# Mutating a minibinder against a Pseudomonas EAL domain protein

The target is an EAL domain-containing protein from the Pseudomonas syringae group.

Target sequence: GLIAKDKFLMGVNICPRQFRQNDFVARVQHSLMLHQLPASMLKLDITEGIVIQNLDDTILKIHSLKAVGVSFALDDFG

Starting binder: PSKTYYLHVEIPDDPVWDELLSVAMKIFKELIENAGDDPKELFKEILKQYDPDLLEKARFRLEEEEEQ

Co-folded model of the target and the binder:
Amino acid sequence: GLIAKDKFLMGVNICPRQFRQNDFVARVQHSLMLHQLPASMLKLDITEGIVIQNLDDTILKIHSLKAVGVSFALDDFG
Amino acid sequence: PSKTYYLHVEIPDDPVWDELLSVAMKIFKELIENAGDDPKELFKEILKQYDPDLLEKARFRLEEEEEQ
């Protein structure tokens, strides 16, 4: 009908080893495409420890996924 | 007024990470496709259909959030 629909979002916590894999971005994008899920429904929870270990690599991966609509929650930046 | 439901998925440091992500997305897709009056009850029914050993490896939690 013409009633407002509930919103659904999926949040995934990831550990450093999963995030640091060279094909991490490709795996996430593939899973979204395989299940035909809008990237805007996905939020990834990443910790400060991941960012500090390799800042340049982390920025590139975040930028690539944000470009397709994925959001990030970045804990303990301070 | 609509509500927001968050499916929280914690995937630990496990070699089957991509399997668990795919399962999580399948569960999420099933939830949004079949959601009606009671998404939390539907979520519980969906989880019953999956192997408990698989669900033990990743934590799944559905939360309701009020709009501000």
């Amino acid at each position: 009908g013409l009633i407002a629909k509930d919103k659904f979002l999926m949040g995934v916590n990831i550990c450093p080893r999963q995030f640091r894999q060279n094909d991490f971005v490709a795996r996430v994008q593939h899973s979204l495409m395989l299940h035909q899920l809008p990237a805007s429904m996905l939020k990834l929870d990443i910790t400060e420890g991941i960012v500090i270990q390799n800042l340049d690599d982390t920025i590139l991966k975040i930028h690539s996924l944000k470009a397709v609509g994925v959001s990030f929650a970045l804990d303990d930046f301070g | 007024p609509s509500k927001t439901y968050y499916l929280h998925v914690e995937i630990p440091d496990d070699p089957v990470w991509d399997e668990l992500l795919s399962v999580a997305m399948k569960i999420f897709k099933e939830l949004i496709e079949n959601a009606g009056d009671d998404p939390k009850e539907l979520f519980k029914e969906i989880l019953k259909q999956y192997d408990p050993d698989l669900l033990e490896k990743a934590r799944f939690r559905l939360e309701e959030e009020e709009e501000q």

All structures and binding effects here are computed, and none has been tested experimentally.

## Trial 1: tyrosine 5 to leucine, methionine 25 to glutamine, leucine 31 to tyrosine

Binder Tyr5 and Leu31 touch target Phe8, while binder Met25 nestles among target Met10, Ser31, Leu32, His35 and Leu37. What does replacing them do?

Predicted affinity decreases sharply, and the start remains the running best. Binder Gln25 hydrogen-bonds to target Ser31 but loses Leu32. A polar amide probably suits this greasy pocket poorly, though the other mutations may contribute.

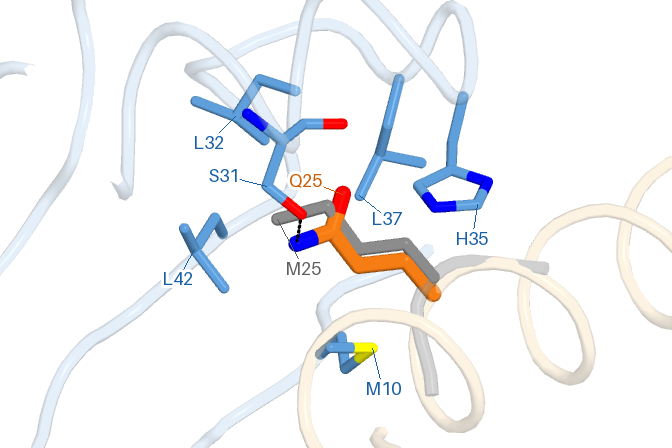
Methionine 25 to glutamine near target Met10, Ser31 and Leu32, with the old side chain gray, the new orange and target residues blue. Each close-up shows one of several predicted models, with close polar atoms joined by dashes; the text goes by what most predictions agree on, which may be fewer bonds.

## Trial 2: aspartate 13 to glutamate, glutamate 67 to aspartate

Binder loop residue Asp13 touches target Cys15 and salt-bridges Arg17; binder Glu67 grazes target Lys7. Does acid length matter?

Predicted affinity holds steady, and neither mutation is kept. Binder Glu13 rests against target Cys15 and Pro16 without the salt bridge, suggesting that bridge is dispensable.

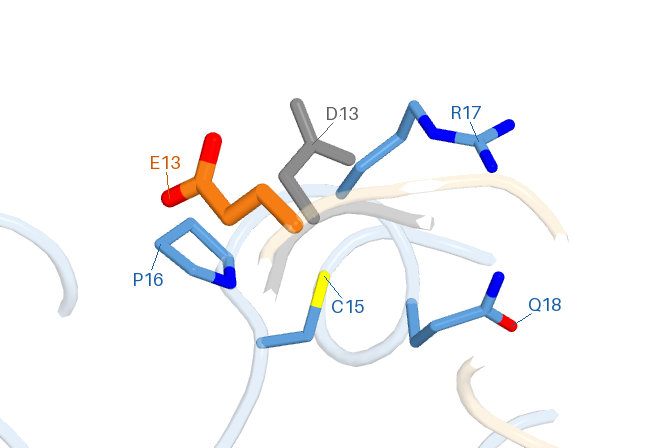
Aspartate 13 to glutamate beside target Cys15, Pro16 and Arg17.

## Trial 3: tyrosine 5 to valine, valine 9 to histidine, leucine 31 to alanine

Binder Tyr5 and Val9 pair with a target strand, touching its Phe8 and Met10 respectively; binder Leu31 also meets that Phe8. How do the substitutes fare?

A large decrease in predicted affinity rules them out. Binder Val5 loses backbone bonding to target Lys7, and binder His9 and Ala31 lose their predecessors' packing. Poorer pairing and thinner hydrophobic cover may both matter.

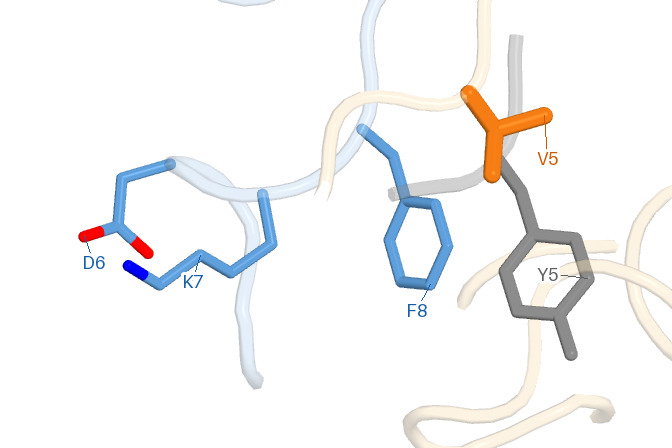
Tyrosine 5 to valine beside target Asp6, Lys7 and Phe8.

## Trial 4: isoleucine 11 to serine, aspartate 14 to threonine, alanine 35 to valine

Binder Ile11, Asp14 and Ala35 contact target Val12, Gln18 and Phe8, respectively. What follows when all three change?

Predicted affinity decreases, so the running best stands. Binder Val35 still meets target Phe8, but binder Ser11 and Thr14 hardly reach their partners. Losing isoleucine's hydrophobic bulk is one plausible cause.

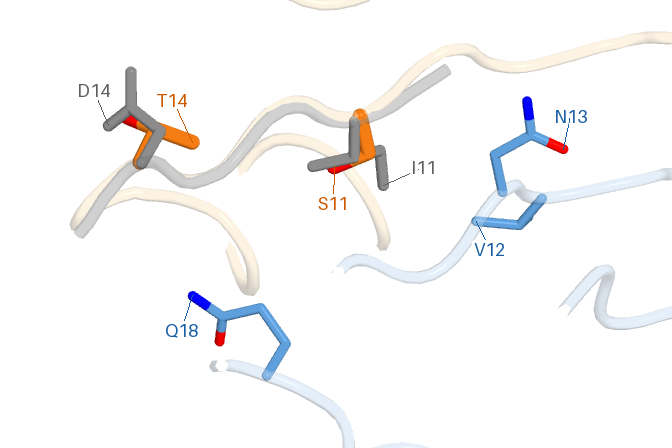
Isoleucine 11 to serine and aspartate 14 to threonine near target Val12 and Gln18.

## Trial 5: leucine 7 to tyrosine, tryptophan 17 to threonine, lysine 26 to glutamine

The binder's Leu7 lies against target Met10, its Trp17 spans target Gln18, Phe24 and Arg27, and its Lys26 skims target His35. Which way does binding move?

The set is discarded because predicted affinity decreases. Binder Tyr7 preserves the strand contacts and binder Gln26 settles against target His35, but binder Thr17 reaches only target Gln18. Threonine probably cannot replace the broad indole ring.

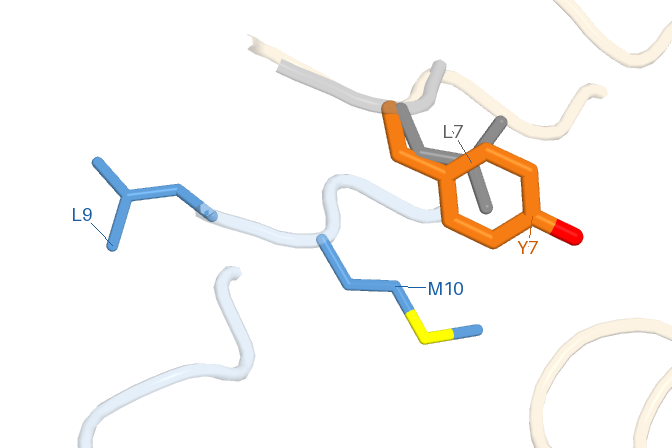
Leucine 7 to tyrosine beside target Leu9 and Met10.

## Trial 6: aspartate 13 to valine, leucine 21 to methionine, leucine 31 to glutamate

The binder's Asp13 pairs with target Arg17, its Leu21 touches target Val12 and Ser31, and its Leu31 borders target Phe8. What happens on mutating them?

Predicted affinity decreases steeply, and nothing carries forward. The binder cannot be placed reliably, so contacts offer no explanation, though a charge beside target Phe8 could be costly.

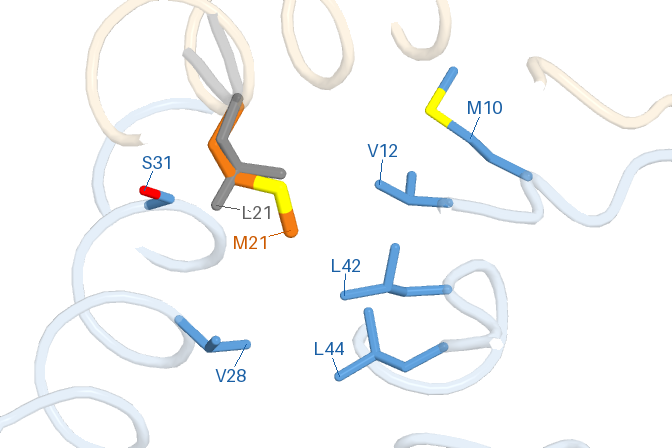
Leucine 21 to methionine near target Met10, Val12 and Ser31.

## Trial 7: aspartate 13 to isoleucine, leucine 21 to phenylalanine, alanine 24 to isoleucine

Binder Asp13 and Leu21 contact target Arg17 and Val12 respectively, while binder Ala24 just reaches target Met10. What does more hydrophobic bulk do?

It decreases predicted affinity and is not retained. Binder Phe21 holds its contacts and binder Ile24 engages target Met10, but binder Ile13 disengages and binder Trp17 loses target Phe24. Crowding may nudge the helix.

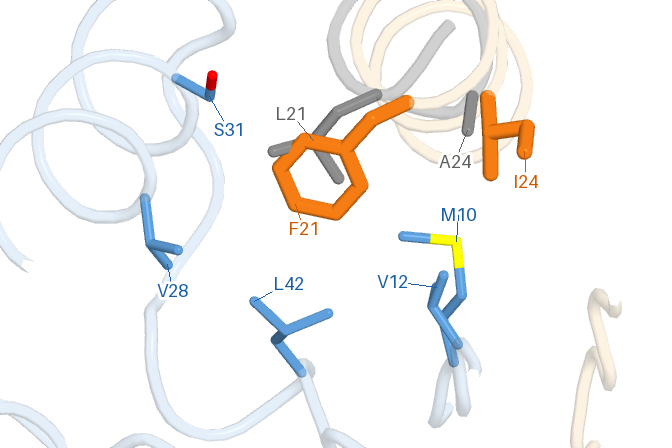
Leucine 21 to phenylalanine and alanine 24 to isoleucine near target Met10 and Val12.

## Trial 8: lysine 29 to glutamine, isoleucine 32 to tyrosine, alanine 35 to threonine

Binder Lys29 touches target Leu37 and bonds to the His35 backbone; binder Ile32 and Ala35 flank target Phe8. How sensitive is this region?

With predicted affinity about level, the running best stays. Binder Gln29 keeps the hydrogen bond, and binder Tyr32 and Thr35 still meet target Phe8, which may explain the tolerance.

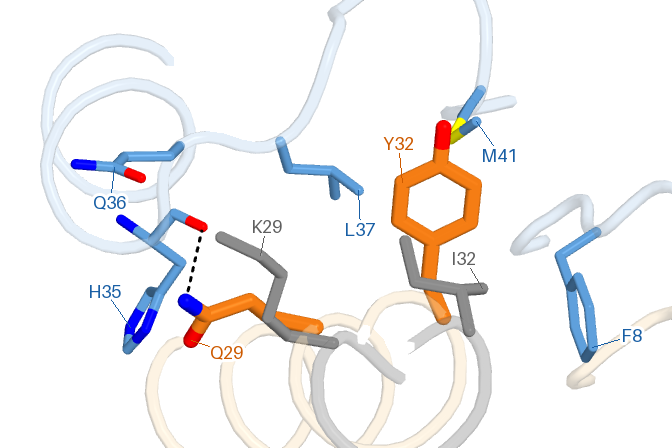
Isoleucine 32 to tyrosine and lysine 29 to glutamine near target Phe8, His35 and Met41.

## Trial 9: serine 2 to glutamate, isoleucine 11 to histidine

Binder Ser2 brushes target Ala4 through Asp6, and binder Ile11 leans on target Val12. What do these loop mutations bring?

Predicted affinity decreases, and both are dropped. Binder Glu2 makes no lasting contact, binder His11 leaves target Val12, and binder Lys3 loses its bond to target Asp6. Binder position 11 again seems to prefer an aliphatic residue, though its effect is not isolated.

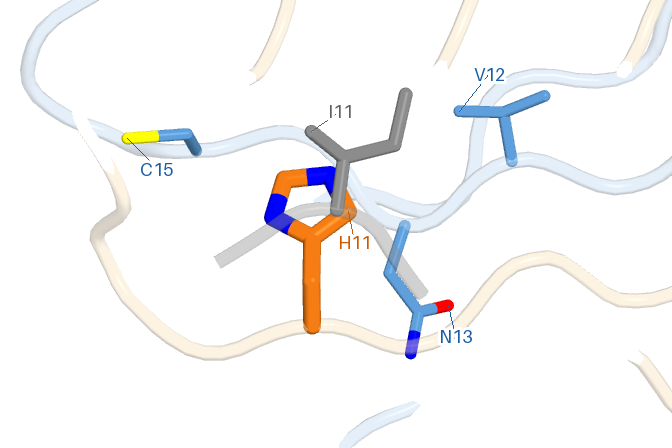
Isoleucine 11 to histidine near target Val12, Asn13 and Cys15.

## Trial 10: tyrosine 6 to threonine, lysine 29 to arginine, alanine 35 to arginine

Binder Tyr6, Lys29 and Ala35 rest against target Leu9, Leu37 and Phe8, respectively. How does this combination compare?

Predicted affinity increases, making it the running best. Those contacts persist, binder Arg29 shifts its hydrogen bond from the target's His35 backbone to Gln36, and binder Trp17 bonds to target Gln21. These changes may outweigh repulsion between binder Arg35 and target Lys5, but no single mutation can be credited.

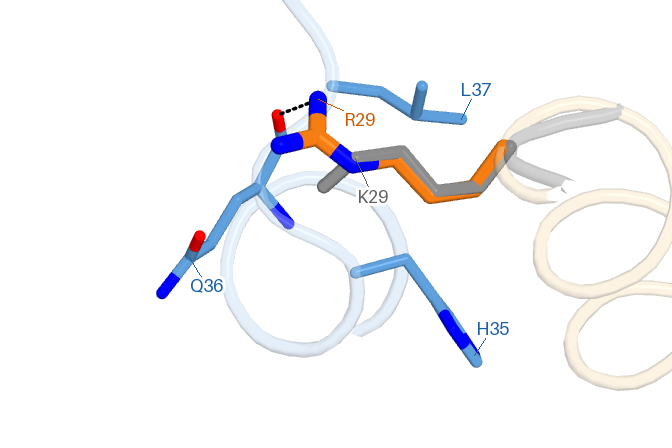
Lysine 29 to arginine beside target His35, Gln36 and Leu37.

## Trial 11: aspartate 13 to asparagine, methionine 25 to histidine

Binder Asp13 still pairs with target Arg17, and binder Met25 fills the pocket containing target Leu32. What do an amide and an imidazole do here?

They decrease predicted affinity, leaving trial 10 the running best. Binder Asn13 loses the salt bridge, while binder His25 bonds to target Ser31 but loses Leu32. As with glutamine, a hydrogen bond seems poor compensation for hydrophobic packing.

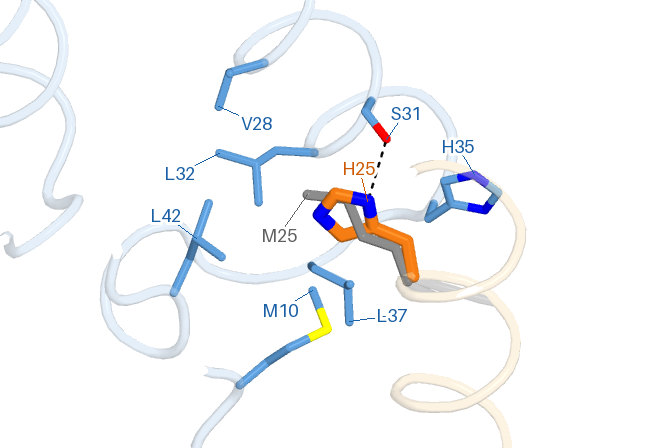
Methionine 25 to histidine among target Met10, Ser31, Leu32 and His35.

## Trial 12: serine 22 to arginine, isoleucine 32 to valine, proline 39 to lysine

Binder Ser22 hydrogen-bonds to target His35, while binder Ile32 and Pro39 adjoin target Phe8. Does replacing them matter?

Predicted affinity scarcely moves, so none is adopted. Binder Arg22 lies along target Leu34 and His35, and binder Val32 loses target Met41. Target Phe8 stays covered, and gains perhaps offset losses.

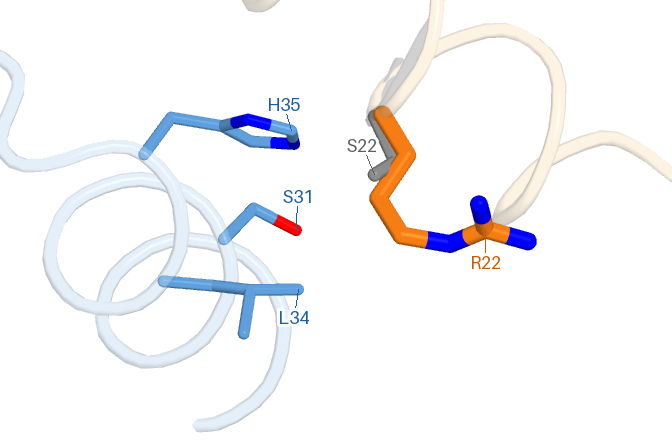
Serine 22 to arginine near target Ser31, Leu34 and His35.

## Trial 13: proline 15 to glutamate, glutamate 67 to asparagine

Neither Pro15, in the binder's first helix, nor Glu67, in its tail, consistently touches the target. What comes of changing them?

An increase in predicted affinity makes this the running best. Binder Glu15 salt-bridges target Arg17, and the binder's Ile11 backbone bonds to target Asn13. Since binder Asn67 stays unengaged, the glutamate is the likelier contributor, though it is not tested alone.

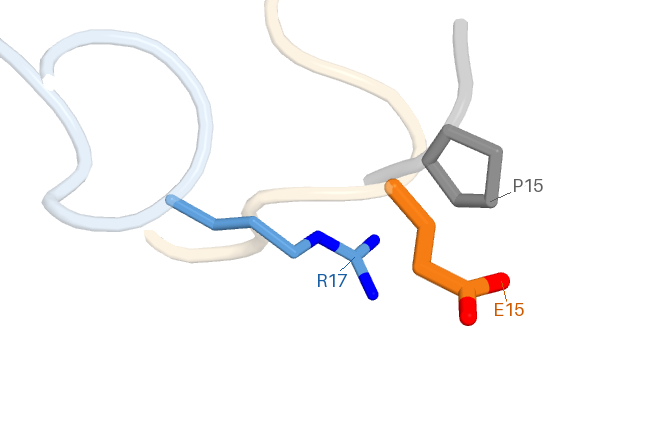
Proline 15 to glutamate beside target Arg17.

## Trial 14: lysine 3 to proline, leucine 31 to valine

The binder's Lys3 backbone bonds to target Asp6 and Lys7, and its Leu31 meets target Phe8. How do proline and valine compare?

Predicted affinity decreases, and the pair is rejected. Both new residues make only glancing contact. Proline, lacking an amide hydrogen, probably frays the strand pairing, and valine's shorter reach may add to the loss.

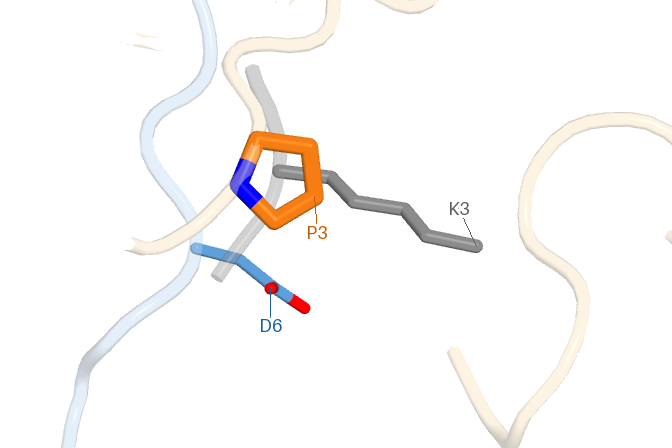
Lysine 3 to proline beside target Asp6.

## Trial 15: histidine 8 to arginine, glutamate 10 to lysine

Binder strand residues His8 and Glu10 lightly touch target Gly11 and Asn13, respectively. What does positive charge do here?

Predicted affinity is essentially unchanged, and the running best stands. Binder Arg8 salt-bridges target Asp45, but binder Asp14 loses contacts with target Cys15 and Gln18, possibly canceling any benefit.

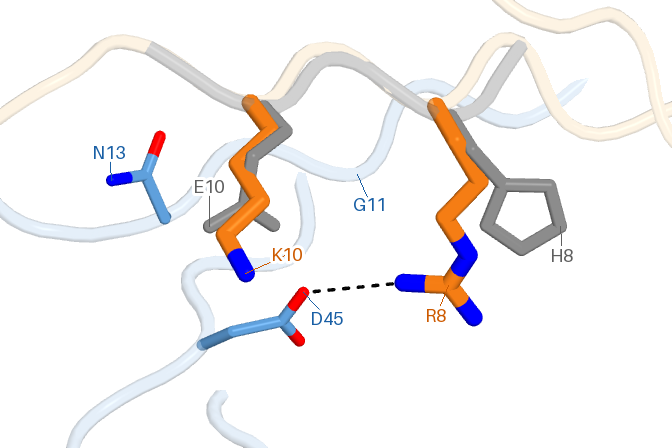
Histidine 8 to arginine and glutamate 10 to lysine near target Gly11, Asn13 and Asp45.

## Trial 16: lysine 3 to glutamate, leucine 7 to aspartate

Binder Lys3 and Leu7 both pair with the target strand, the leucine also touching target Met10. What if both become acidic?

Predicted affinity decreases greatly, and neither is kept. The binder shifts, both acids lack stable contacts, and binder Tyr5 loses target Phe8. Burying a carboxylate against target Met10 is probably too costly.

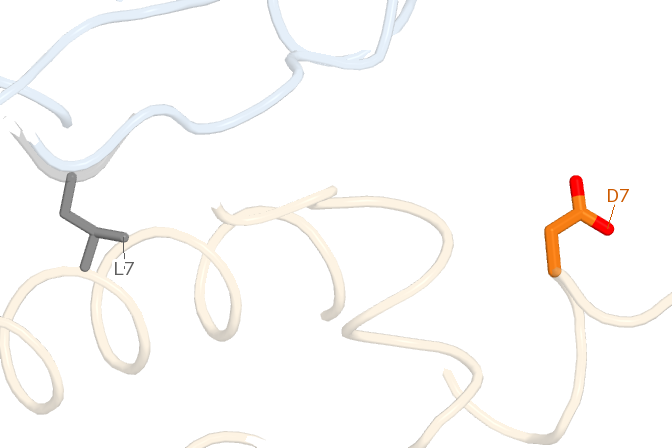
Leucine 7 to aspartate, with the old binder overlaid on the new pose.

## Trial 17: serine 2 to proline, proline 39 to glutamine, aspartate 51 to proline

The binder's Ser2 grazes target Lys5, its Pro39 touches target Phe8, and its Asp51 has no regular target partner. What does redistributing prolines do?

Little changes in predicted affinity, and the mutations are left behind. Binder Pro2 settles against target Lys5, perhaps balancing the fading contact of binder Gln39 and Leu31 with target Phe8.

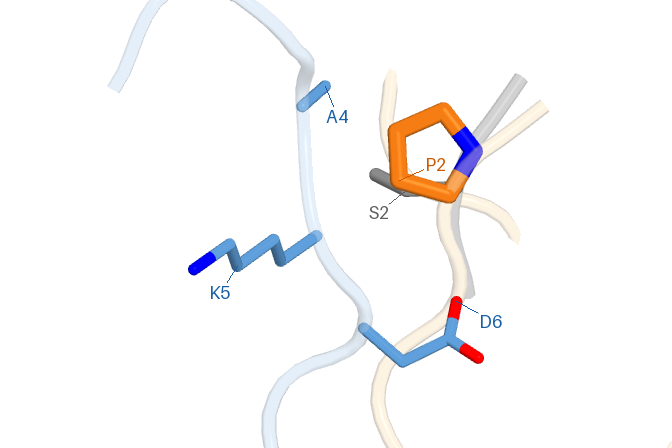
Serine 2 to proline beside target Ala4, Lys5 and Asp6.

## What this target wants from a binder

The overall best design comes from trial 13. It carries tyrosine 6 to threonine, proline 15 to glutamate, lysine 29 to arginine, alanine 35 to arginine and glutamate 67 to asparagine.

Final binder: PSKTYTLHVEIPDDEVWDELLSVAMKIFRELIENRGDDPKELFKEILKQYDPDLLEKARFRLEEEENQ

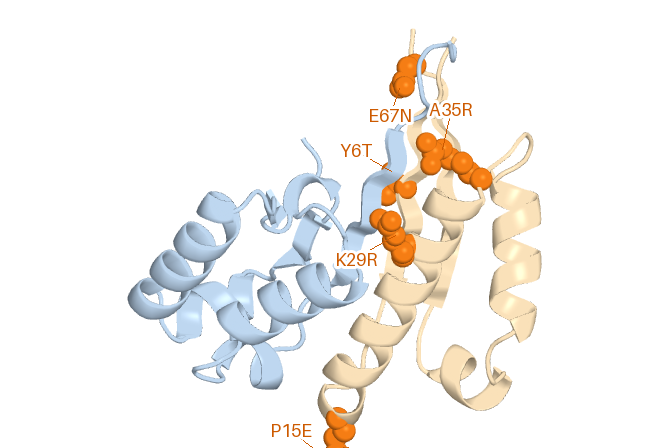
The final complex, with the target pale blue, the binder pale orange and mutated side chains as orange spheres.

The predictions favor a binder strand whose residues 3, 5, 7 and 9 pair with the target backbone from Lys7 to Asn13, with hydrophobic side chains at 5, 7 and 9 and at loop position 11. On the binder helix, they favor a large aromatic at 17 against target Phe24, leucine at 21 against target Val12, and methionine at 25 reaching target Leu32. Binder Phe28, Leu31 and Ile32 supply nonpolar cover for target Phe8.

At the edges, the favored binder has glutamate at 15 facing target Arg17 and arginine at 29 reaching the target's Gln36 backbone, while binder positions 22, 32, 35 and 39 tolerate variety. Because mutations come in groups, these individual preferences are inferences. The predictions argue against proline at binder position 3, charge at 7 or 31, polar residues at 11 or 25, and a small side chain at 17.